Side-chain swaps in a nanobody modelled against a mycobacterial C40 peptidase

Target, a C40 family peptidase from Mycobacteriaceae, or possibly one domain of it: MSPMGAVSSLGGSGGDGPLSGDLKSRLDQFVSKTAGVVEYAWGAGHDPSHPGISQGTHDGGGYADQCGDYNKQGVDCSGYTRWALAAITGNDVLGASTSQSQYAGGTAVSSPRAADLAFPPSAFSGSGGPHHVQLYIGNGMIAEAPQSGETVRVRPVTPGTVFRRYLSEAAA

Starting binder, a nanobody (VHH): EVKLVESGGGLVQPGGSLRLSCAASGSISSLLAVGWYRQTPGKQRDLVADITSGGRTRYGDSVKGRFTISRDNTKNTVYLQMNSLKPEDTAVYYCYGINTLLVDYWGQGTQVTVSS

Co-folded model of the target and the binder:
């Protein structure tokens, strides 16, 4: 019996057990309701007080502006992961954060489980850390808000993808 | 609260056409998506077509090229134009919507019967 109930192994060092059945079920429902429905919108999903859908913003005349993202309600890649973790846990674990911040946090894991954040190799095609993030949903699959002009989608994990774990192994 | 009411169902011969309408009590422009599902007895409801607030459409595989979804925000109405109807299109058709909080809304359904 632990004398203090402390979080002694928030470690993500190798916690390969599945996400709790309850959290996995809530994740499956969240993905089911968002895939094909929620639009990608540049800069959306980052309200400081509330995860979830918000108005897109301008990207300075780039592809997002060409797609009209500033007139859309949706989420961007890191807004989607933030929303997902908040929806399944009831807590805004990631906060209003970028894909770079999401990569810098959590614990690196080599064996993903549902609700881990996923960073495909193509996300690292620059010098400032990853410009994209996905949500691992189990069975070799990810969910993502991919880019302007598209909706949330489910895809196989790309080989070489790296993972970050934010949710401690508490319920399994 | 949004209420969805379907109309336009009925009996039609194979190869014929029908147009379904779904009238909403609230603004359909505030929904993330609105569209149509269909159900035959003993089966789950299947996506027929939907359209997002941004105008992006998707269709079930069995209806692509034959059905067209559209919406008129000024009339608060979504339409499903069904062409080249086949007996396997026989089903109850439900209007469906989902809001930004992921709350679902369903109409009461309208029967479409394709029979010679």
């Amino acid at each position: 019996m632990s004398p203090m109930g402390a979080v002694s192994s928030l470690g993500g060092s190798g916690g390969d057990g599945p996400l709790s059945g309850d959290l996995k079920s809530r994740l499956d429902q969240f993905v089911s309701k968002t895939a094909g429905v929620v639009e990608y919108a540049w800069g959306a999903g980052h309200d400081p007080s509330h995860p979830g859908i918000s108005q897109g913003t301008h990207d300075g005349g780039g592809y997002a502006d060409q797609c009209g993202d500033y007139n859309k309600q949706g989420v961007d890649c890191s807004g989607y992961t933030r929303w997902a973790l908040a929806a399944i846990t009831g807590n805004d674990v990631l906060g209003a954060s970028t894909s770079q911040s999401q990569y810098a946090g959590g614990t690196a894991v080599s064996s993903p489980r549902a609700a881990d954040l996923a960073f495909p190799p193509s996300a690292f095609s620059g010098s400032g850390g990853p410009h994209h993030v996905q949500l691992y949903i189990g069975n070799g699959m990810i969910a993502e808000a991919p880019q302007s002009g598209e909706t949330v989608r489910v895809r196989p994990v790309t080989p070489g993808t790296v993972f970050r774990r934010y949710l401690s192994e508490a319920a399994a | 609260e949004v209420k969805l009411v379907e109309s336009g169902g009925g009996l039609v011969q194979p190869g014929g056409s029908l147009r379904l309408s779904c009238a909403a009590s609230g603004s359909i422009s505030s929904l993330l998506a609105v569209g149509w599902y269909r159900q035959t007895p003993g089966k789950q409801r299947d996506l027929v077509a939907d359209i997002t607030s941004g105008g992006r459409t998707r269709y079930g595989d069995s209806v692509k090229g034959r059905f067209t979804i559209s919406r008129d925000n000024t009339k608060n109405t979504v339409y499903l134009q069904m062409n080249s109807l086949k007996p396997e299109d026989t089903a109850v058709y439900y209007c469906y919507g989902i809001n930004t909080l992921l709350v679902d809304y369903w109409g009461q359904g309208t029967q479409v019967t394709v029979s010679s």

The site on the target combines the helical residues Phe30, Lys33, Thr34 and Trp83 with loop residues Ala35 to Glu39, Ile53 and Gly149 to Thr151. Numbering runs sequentially along each chain and follows no antibody scheme. All structures and binding effects here are computed estimates that only experiments could confirm.

In the starting model, the binder's CDR1 rests Leu32 against target Val37 and Ile53. In CDR2, Thr52 and the Gly54 backbone hydrogen-bond to target Glu39, Arg56 hydrogen-bonds to the backbone of target Gly149, and Arg58 lies against target Gly36. In CDR3, Thr100 meets target Ile53, and Asp104 forms a salt bridge with target Lys33. Leu102 of the same loop nestles among all four helical residues, and also makes a backbone hydrogen bond with target Lys33. Each variant is built on, and compared with, the working design, meaning the best design so far.

The first change is A33F, and the binder's predicted hold on the target becomes far looser. Ala33, in CDR1, only grazes target Val37, and with phenylalanine there the complex cannot be placed reliably. The likely reason is that an aromatic ring needs much more room than this position offers. The starting sequence remains the working design.

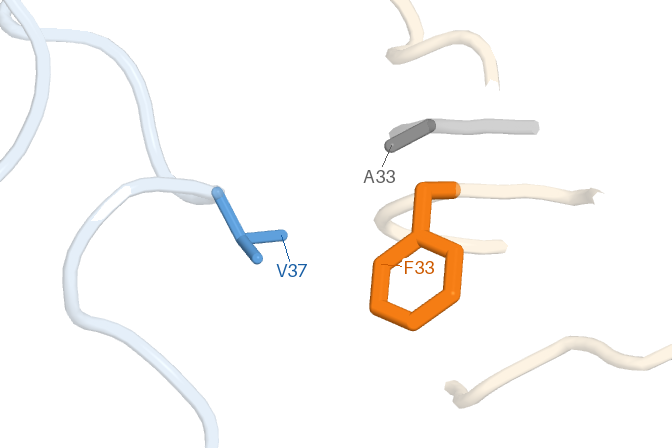
The A33F swap beside target Val37, with the old side chain in gray, the new one in orange and target residues in blue. Dashes in these pictures mark polar contacts in a single prediction; a bond that most other predictions lack is treated as absent in the text.

The S53N+V103K substitutions enhance predicted affinity for the target. In CDR2, Ser53 brushes target Glu39, and the longer asparagine brushes both Glu39 and Gln73. Binder Thr52 also settles against target Glu39. Position 103, in CDR3, has no lasting contact as either valine or lysine. Closer packing around the glutamate may help, but neither swap can be credited alone. Both enter the working design.

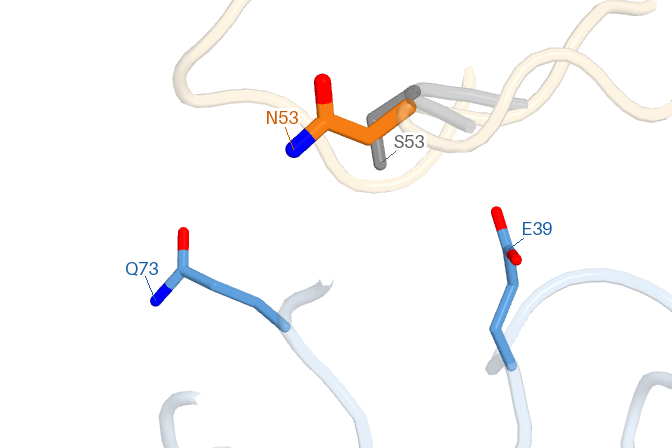
The S53N swap with target Glu39 and Gln73.

In the models, N53S+I98L appears to boost binding. The restored Ser53 makes no stable contact. In CDR3, Ile98 only skims target Lys33 and Val37, whereas Leu98 lies firmly against Lys33. Leucine branches farther from the backbone, which may suit the hydrocarbon stem of a lysine. CDR2 also rearranges: Thr52 and Gly54 lose their hold on target Glu39, and binder Arg56 forms a salt bridge with it. Either new contact could contribute. The working design is now the starting sequence with I98L+V103K.

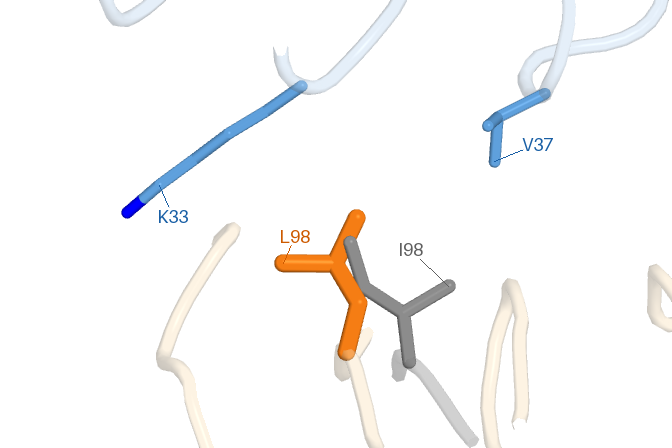
The I98L swap with target Lys33 and Val37.

With L101N+K103R, the predicted hold is neither tighter nor looser. Neither CDR3 position engages the target consistently, before or after, and binder Thr100 stops packing against target Ile53 at no evident net cost. These positions seem to have some latitude, but the pair is not retained.

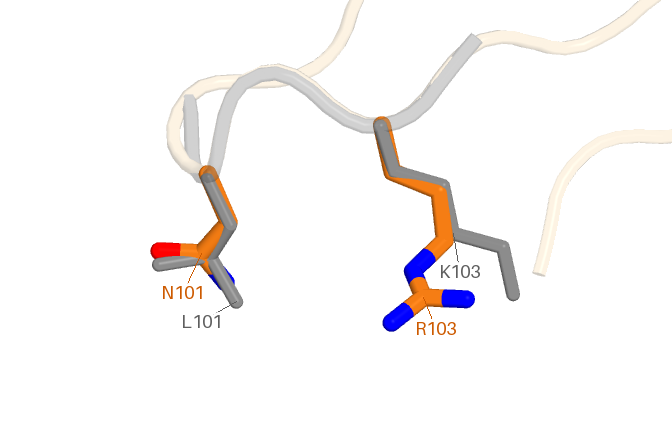
The L101N and K103R swaps, with no target residue near enough to be drawn.

The G55D substitution enhances predicted affinity. Neither glycine nor aspartate at this CDR2 position makes a persistent contact, so the contacts do not explain the gain. Aspartate is less flexible than glycine and might steady the loop next to binder Arg56, but this is conjecture. The working design now carries G55D+I98L+V103K.

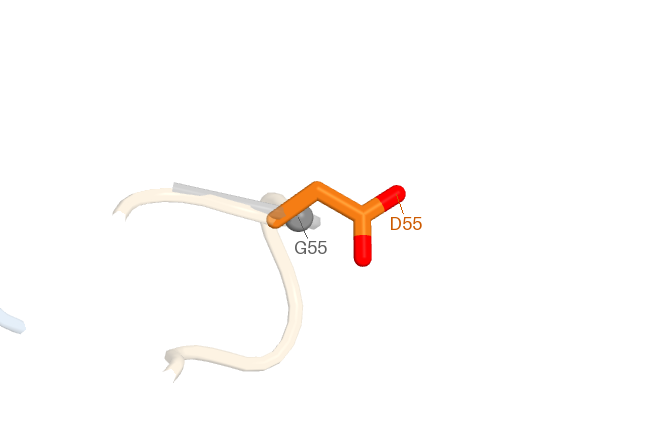
The G55D swap, with no target residue near enough to be drawn.

By computation, T52N+L98Y appears to compromise binding severely. Binder Thr52 now lies against target Val37, and asparagine keeps that contact while adding a hydrogen bond to the Val37 backbone. Tyr98 likewise stays against target Lys33 and bonds to its backbone. Binder Leu32 gains contact with target Val37, and binder Arg58 bonds to the backbone of target Ser32, but binder Leu102 loses target Thr34. Buried polar groups must give up water, so the added bonds may be worth less than the fit they disturb. The pair is set aside.

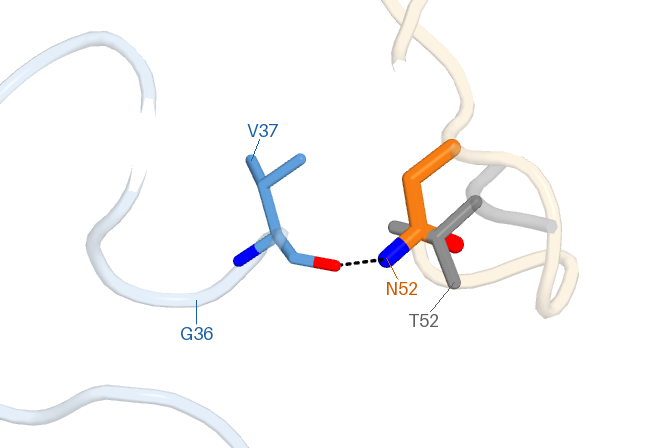
The T52N swap with target Gly36 and Val37.

The next change, R56K, loosens the predicted hold. Binder Arg56 forms a salt bridge with target Glu39, hydrogen-bonds to the Gly149 backbone and lies against Thr151. Lysine keeps only the Thr151 contact. The charge is unchanged, so the loss probably reflects the reach and shape of arginine's guanidinium group, which can serve two partners at once. The working design keeps arginine.

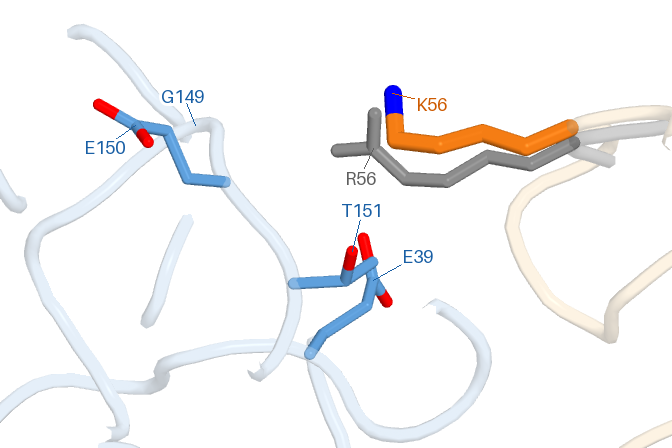
The R56K swap with target Glu39, Gly149, Glu150 and Thr151.

The R56P+L102M substitutions greatly reduce predicted affinity. No dependable binding mode emerges, so the new residues have no contacts to interpret. Proline cannot supply arginine's polar bonds and constrains the CDR2 backbone. Methionine is hydrophobic but more flexible than leucine, and might sit less well among target Phe30, Lys33, Thr34 and Trp83. The blame cannot be divided, and neither swap is kept.

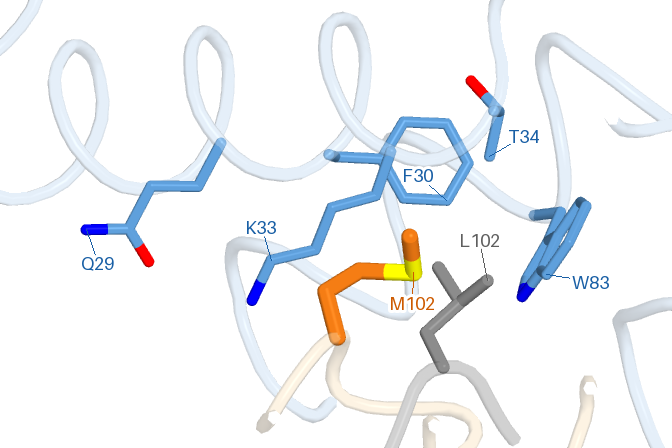
The L102M swap with target Gln29, Phe30, Lys33, Thr34 and Trp83.

In the predictions, L32I+R56K appears to compromise binding heavily. In CDR1, Leu32 contacts target Ile53, while isoleucine contacts both Ile53 and Val37. Lys56 this time keeps the bond to target Gly149 but loses Glu39 and Thr151, and binder Thr52 regains a hydrogen bond to Glu39. The drop exceeds that of R56K alone, suggesting that isoleucine adds a cost in this background despite its extra contact. The working design stands.

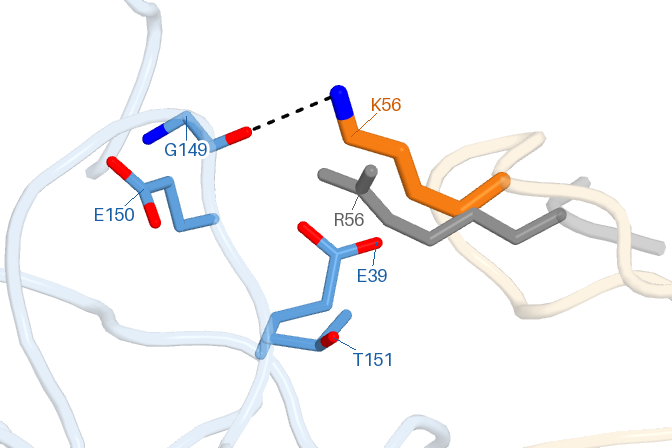
The R56K swap, made here with L32I, beside target Glu39, Gly149, Glu150 and Thr151.

For G54S+D104Y, the computed hold is much looser. Binder Gly54 is only at the fringe of target Glu39, whereas serine packs against it and forms a hydrogen bond. In CDR3, Tyr104 lies against target Lys33 but, being uncharged, cannot replace the salt bridge of Asp104. The binder shifts, and its Thr52 leaves target Val37. The lost charge pair is a plausible cause, although serine could also strain a turn suited to glycine. Both swaps are dropped.

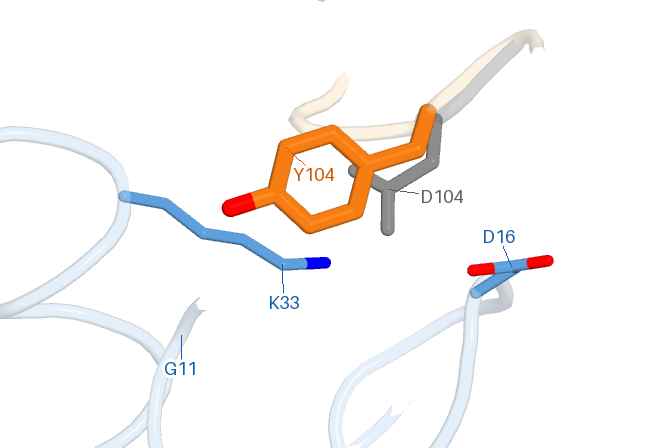
The D104Y swap with target Gly11, Asp16 and Lys33, with the old binder superposed on the new pose.

The T52K+D104Y substitutions sharply reduce predicted affinity. Lys52 trades threonine's close fit on target Val37 for glancing contacts with Gly36, Val37, Glu39 and Thr151. Tyr104 gives up the salt bridge and only grazes target Val37. The binder moves, gaining a bond from its Ser53 to the backbone of target Gln73. Meanwhile its Arg56 leaves target Thr151, its Leu98 leaves target Lys33, and its Leu102 loses the backbone bond to that lysine. Two bulkier side chains seem to unseat several contacts together, and the variant is not adopted.

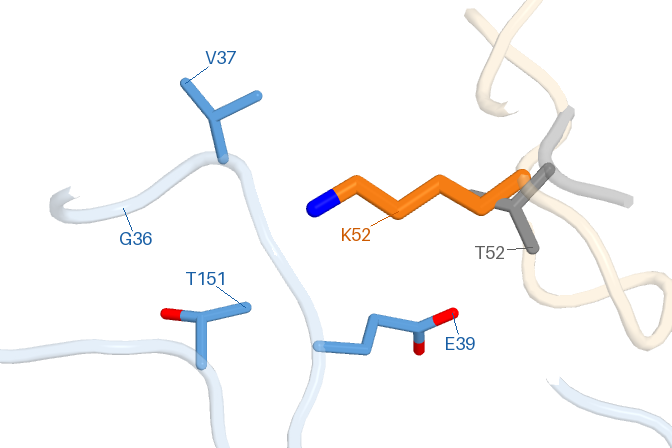
The T52K swap with target Gly36, Val37, Glu39 and Thr151, with the old binder superposed on the new pose.

As modelled, S53R+L98Y appears to compromise binding. Where binder Ser53 has no stable partner, arginine just reaches target Gln73. Tyr98 again rests on target Lys33 and bonds to its backbone, but binder Arg56 loses its bonds to target Glu39 and Gly149. Binder Leu102 loses target Thr34, as in the earlier Tyr98 variant, which suggests that the ring disturbs the seating of CDR3, though it is never tested alone. The working design is unchanged.

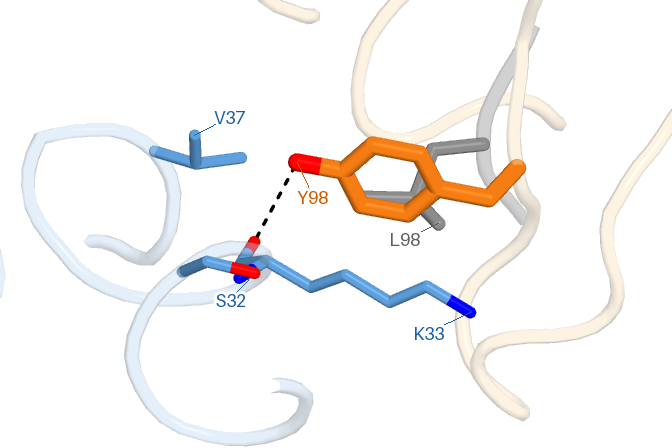
The L98Y swap with target Ser32, Lys33 and Val37.

Changing to T52H+T100I makes the predicted hold far looser. His52 stays against target Val37 and adds a bond to the Gly36 backbone. Binder Thr100 lightly touches target Ile53 and Trp83, whereas isoleucine packs against Ile53. Binder Ser53 gains a bond to the backbone of target Val37 and contact with Glu39, while binder Arg56 leaves target Thr151. These mostly added contacts do not account for so large a loss, though the histidine ring may crowd CDR2. Neither swap is carried forward.

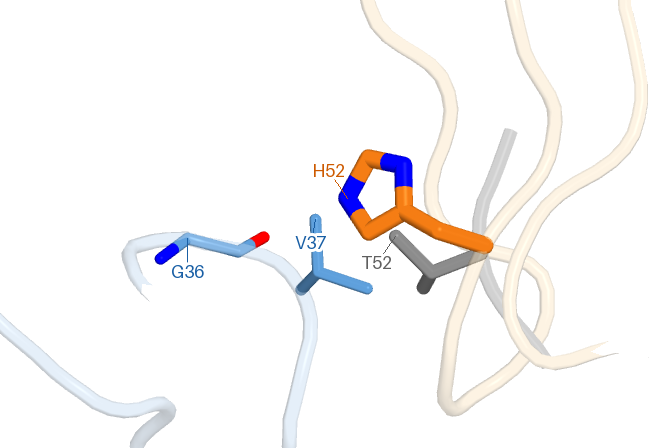
The T52H swap with target Gly36 and Val37.

The D55G+L98I substitutions, which restore two starting residues, strongly reduce predicted affinity. Binder position 55 still has no lasting contact, and Ile98 still lies against target Lys33. Binder Leu32 gains target Val37, but the salt bridge from binder Arg56 to target Glu39 disappears. That bridge first appeared in the variant introducing Leu98, so this position may influence how the distant CDR2 meets the target. Asp55 and Leu98 both stay.

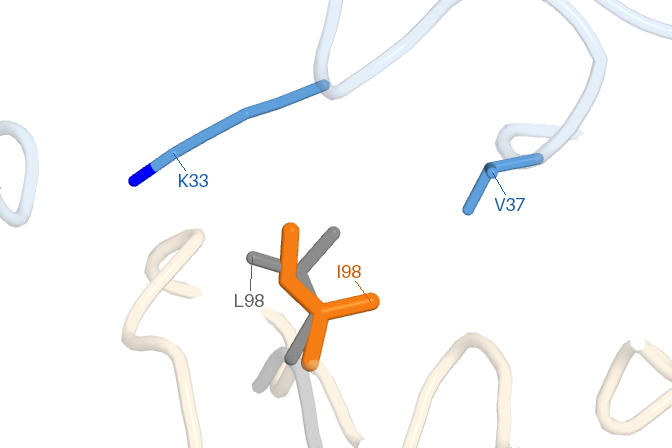
The L98I swap with target Lys33 and Val37.

In the calculations, T100S+D104Q appears to compromise binding. Ser100 keeps threonine's faint contacts with target Ile53 and Trp83. Gln104 lies against target Lys33, but its neutral amide cannot form a salt bridge. That lost charge pair is the likelier cause, in keeping with both Tyr104 variants, although the serine is not tested separately. The pair is discarded.

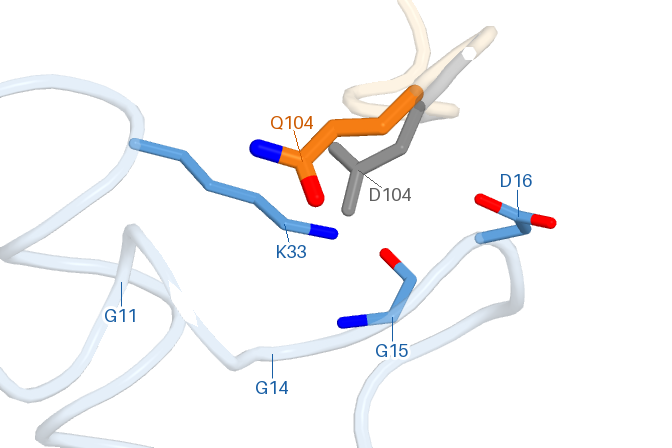
The D104Q swap with target Gly11, Gly14, Gly15, Asp16 and Lys33, with the old binder superposed on the new pose.

With R56G, the predicted hold is looser. Removing the binder's side chain abolishes its contacts with target Glu39, Gly149 and Thr151. Both glycine and lysine thus fall short as single swaps, which supports a specific role for arginine, and Arg56 is retained.

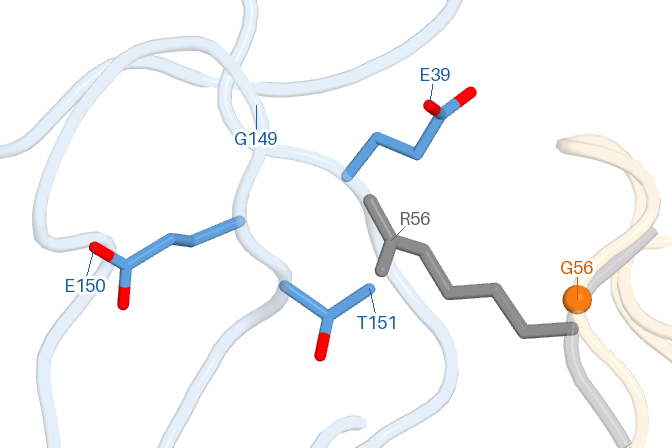
The R56G swap with target Glu39, Gly149, Glu150 and Thr151.

The best design overall carries G55D+I98L+V103K. It is predicted to bind far better than the starting nanobody, and its interface is modelled with confidence.

Final binder: EVKLVESGGGLVQPGGSLRLSCAASGSISSLLAVGWYRQTPGKQRDLVADITSGDRTRYGDSVKGRFTISRDNTKNTVYLQMNSLKPEDTAVYYCYGLNTLLKDYWGQGTQVTVSS

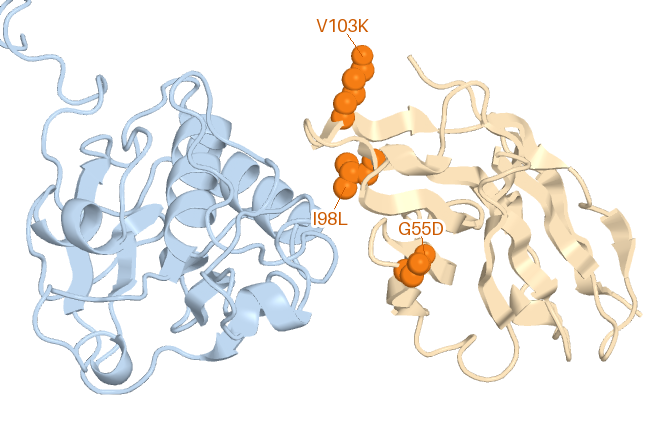
The whole final complex, with the target in pale blue, the binder in pale orange and the side chains that differ from the start as orange spheres.

The predictions favor a binder that surrounds target Lys33, with an acidic Asp104 to pair with its charge, Leu98 against its side chain, and Leu102 bonding to its backbone while filling the patch it forms with Phe30, Thr34 and Trp83. On the loop side, they favor arginine at binder position 56 to span target Glu39, Gly149 and Thr151, a compact Thr52 against target Val37, and Leu32 against target Ile53. Binder Asp55 helps without a lasting contact, and Lys103 is carried along without separate evidence of benefit.

The models argue against phenylalanine at binder position 33 and against replacing Arg56. On the evidence of paired swaps only, they also disfavor larger residues at binder position 52, tyrosine at 98 and neutral residues at 104. Extra hydrogen bonds or packing repeatedly accompany weaker predicted binding, so the predictions favor preserving both salt bridges and the seating of Leu102 over simply adding contacts.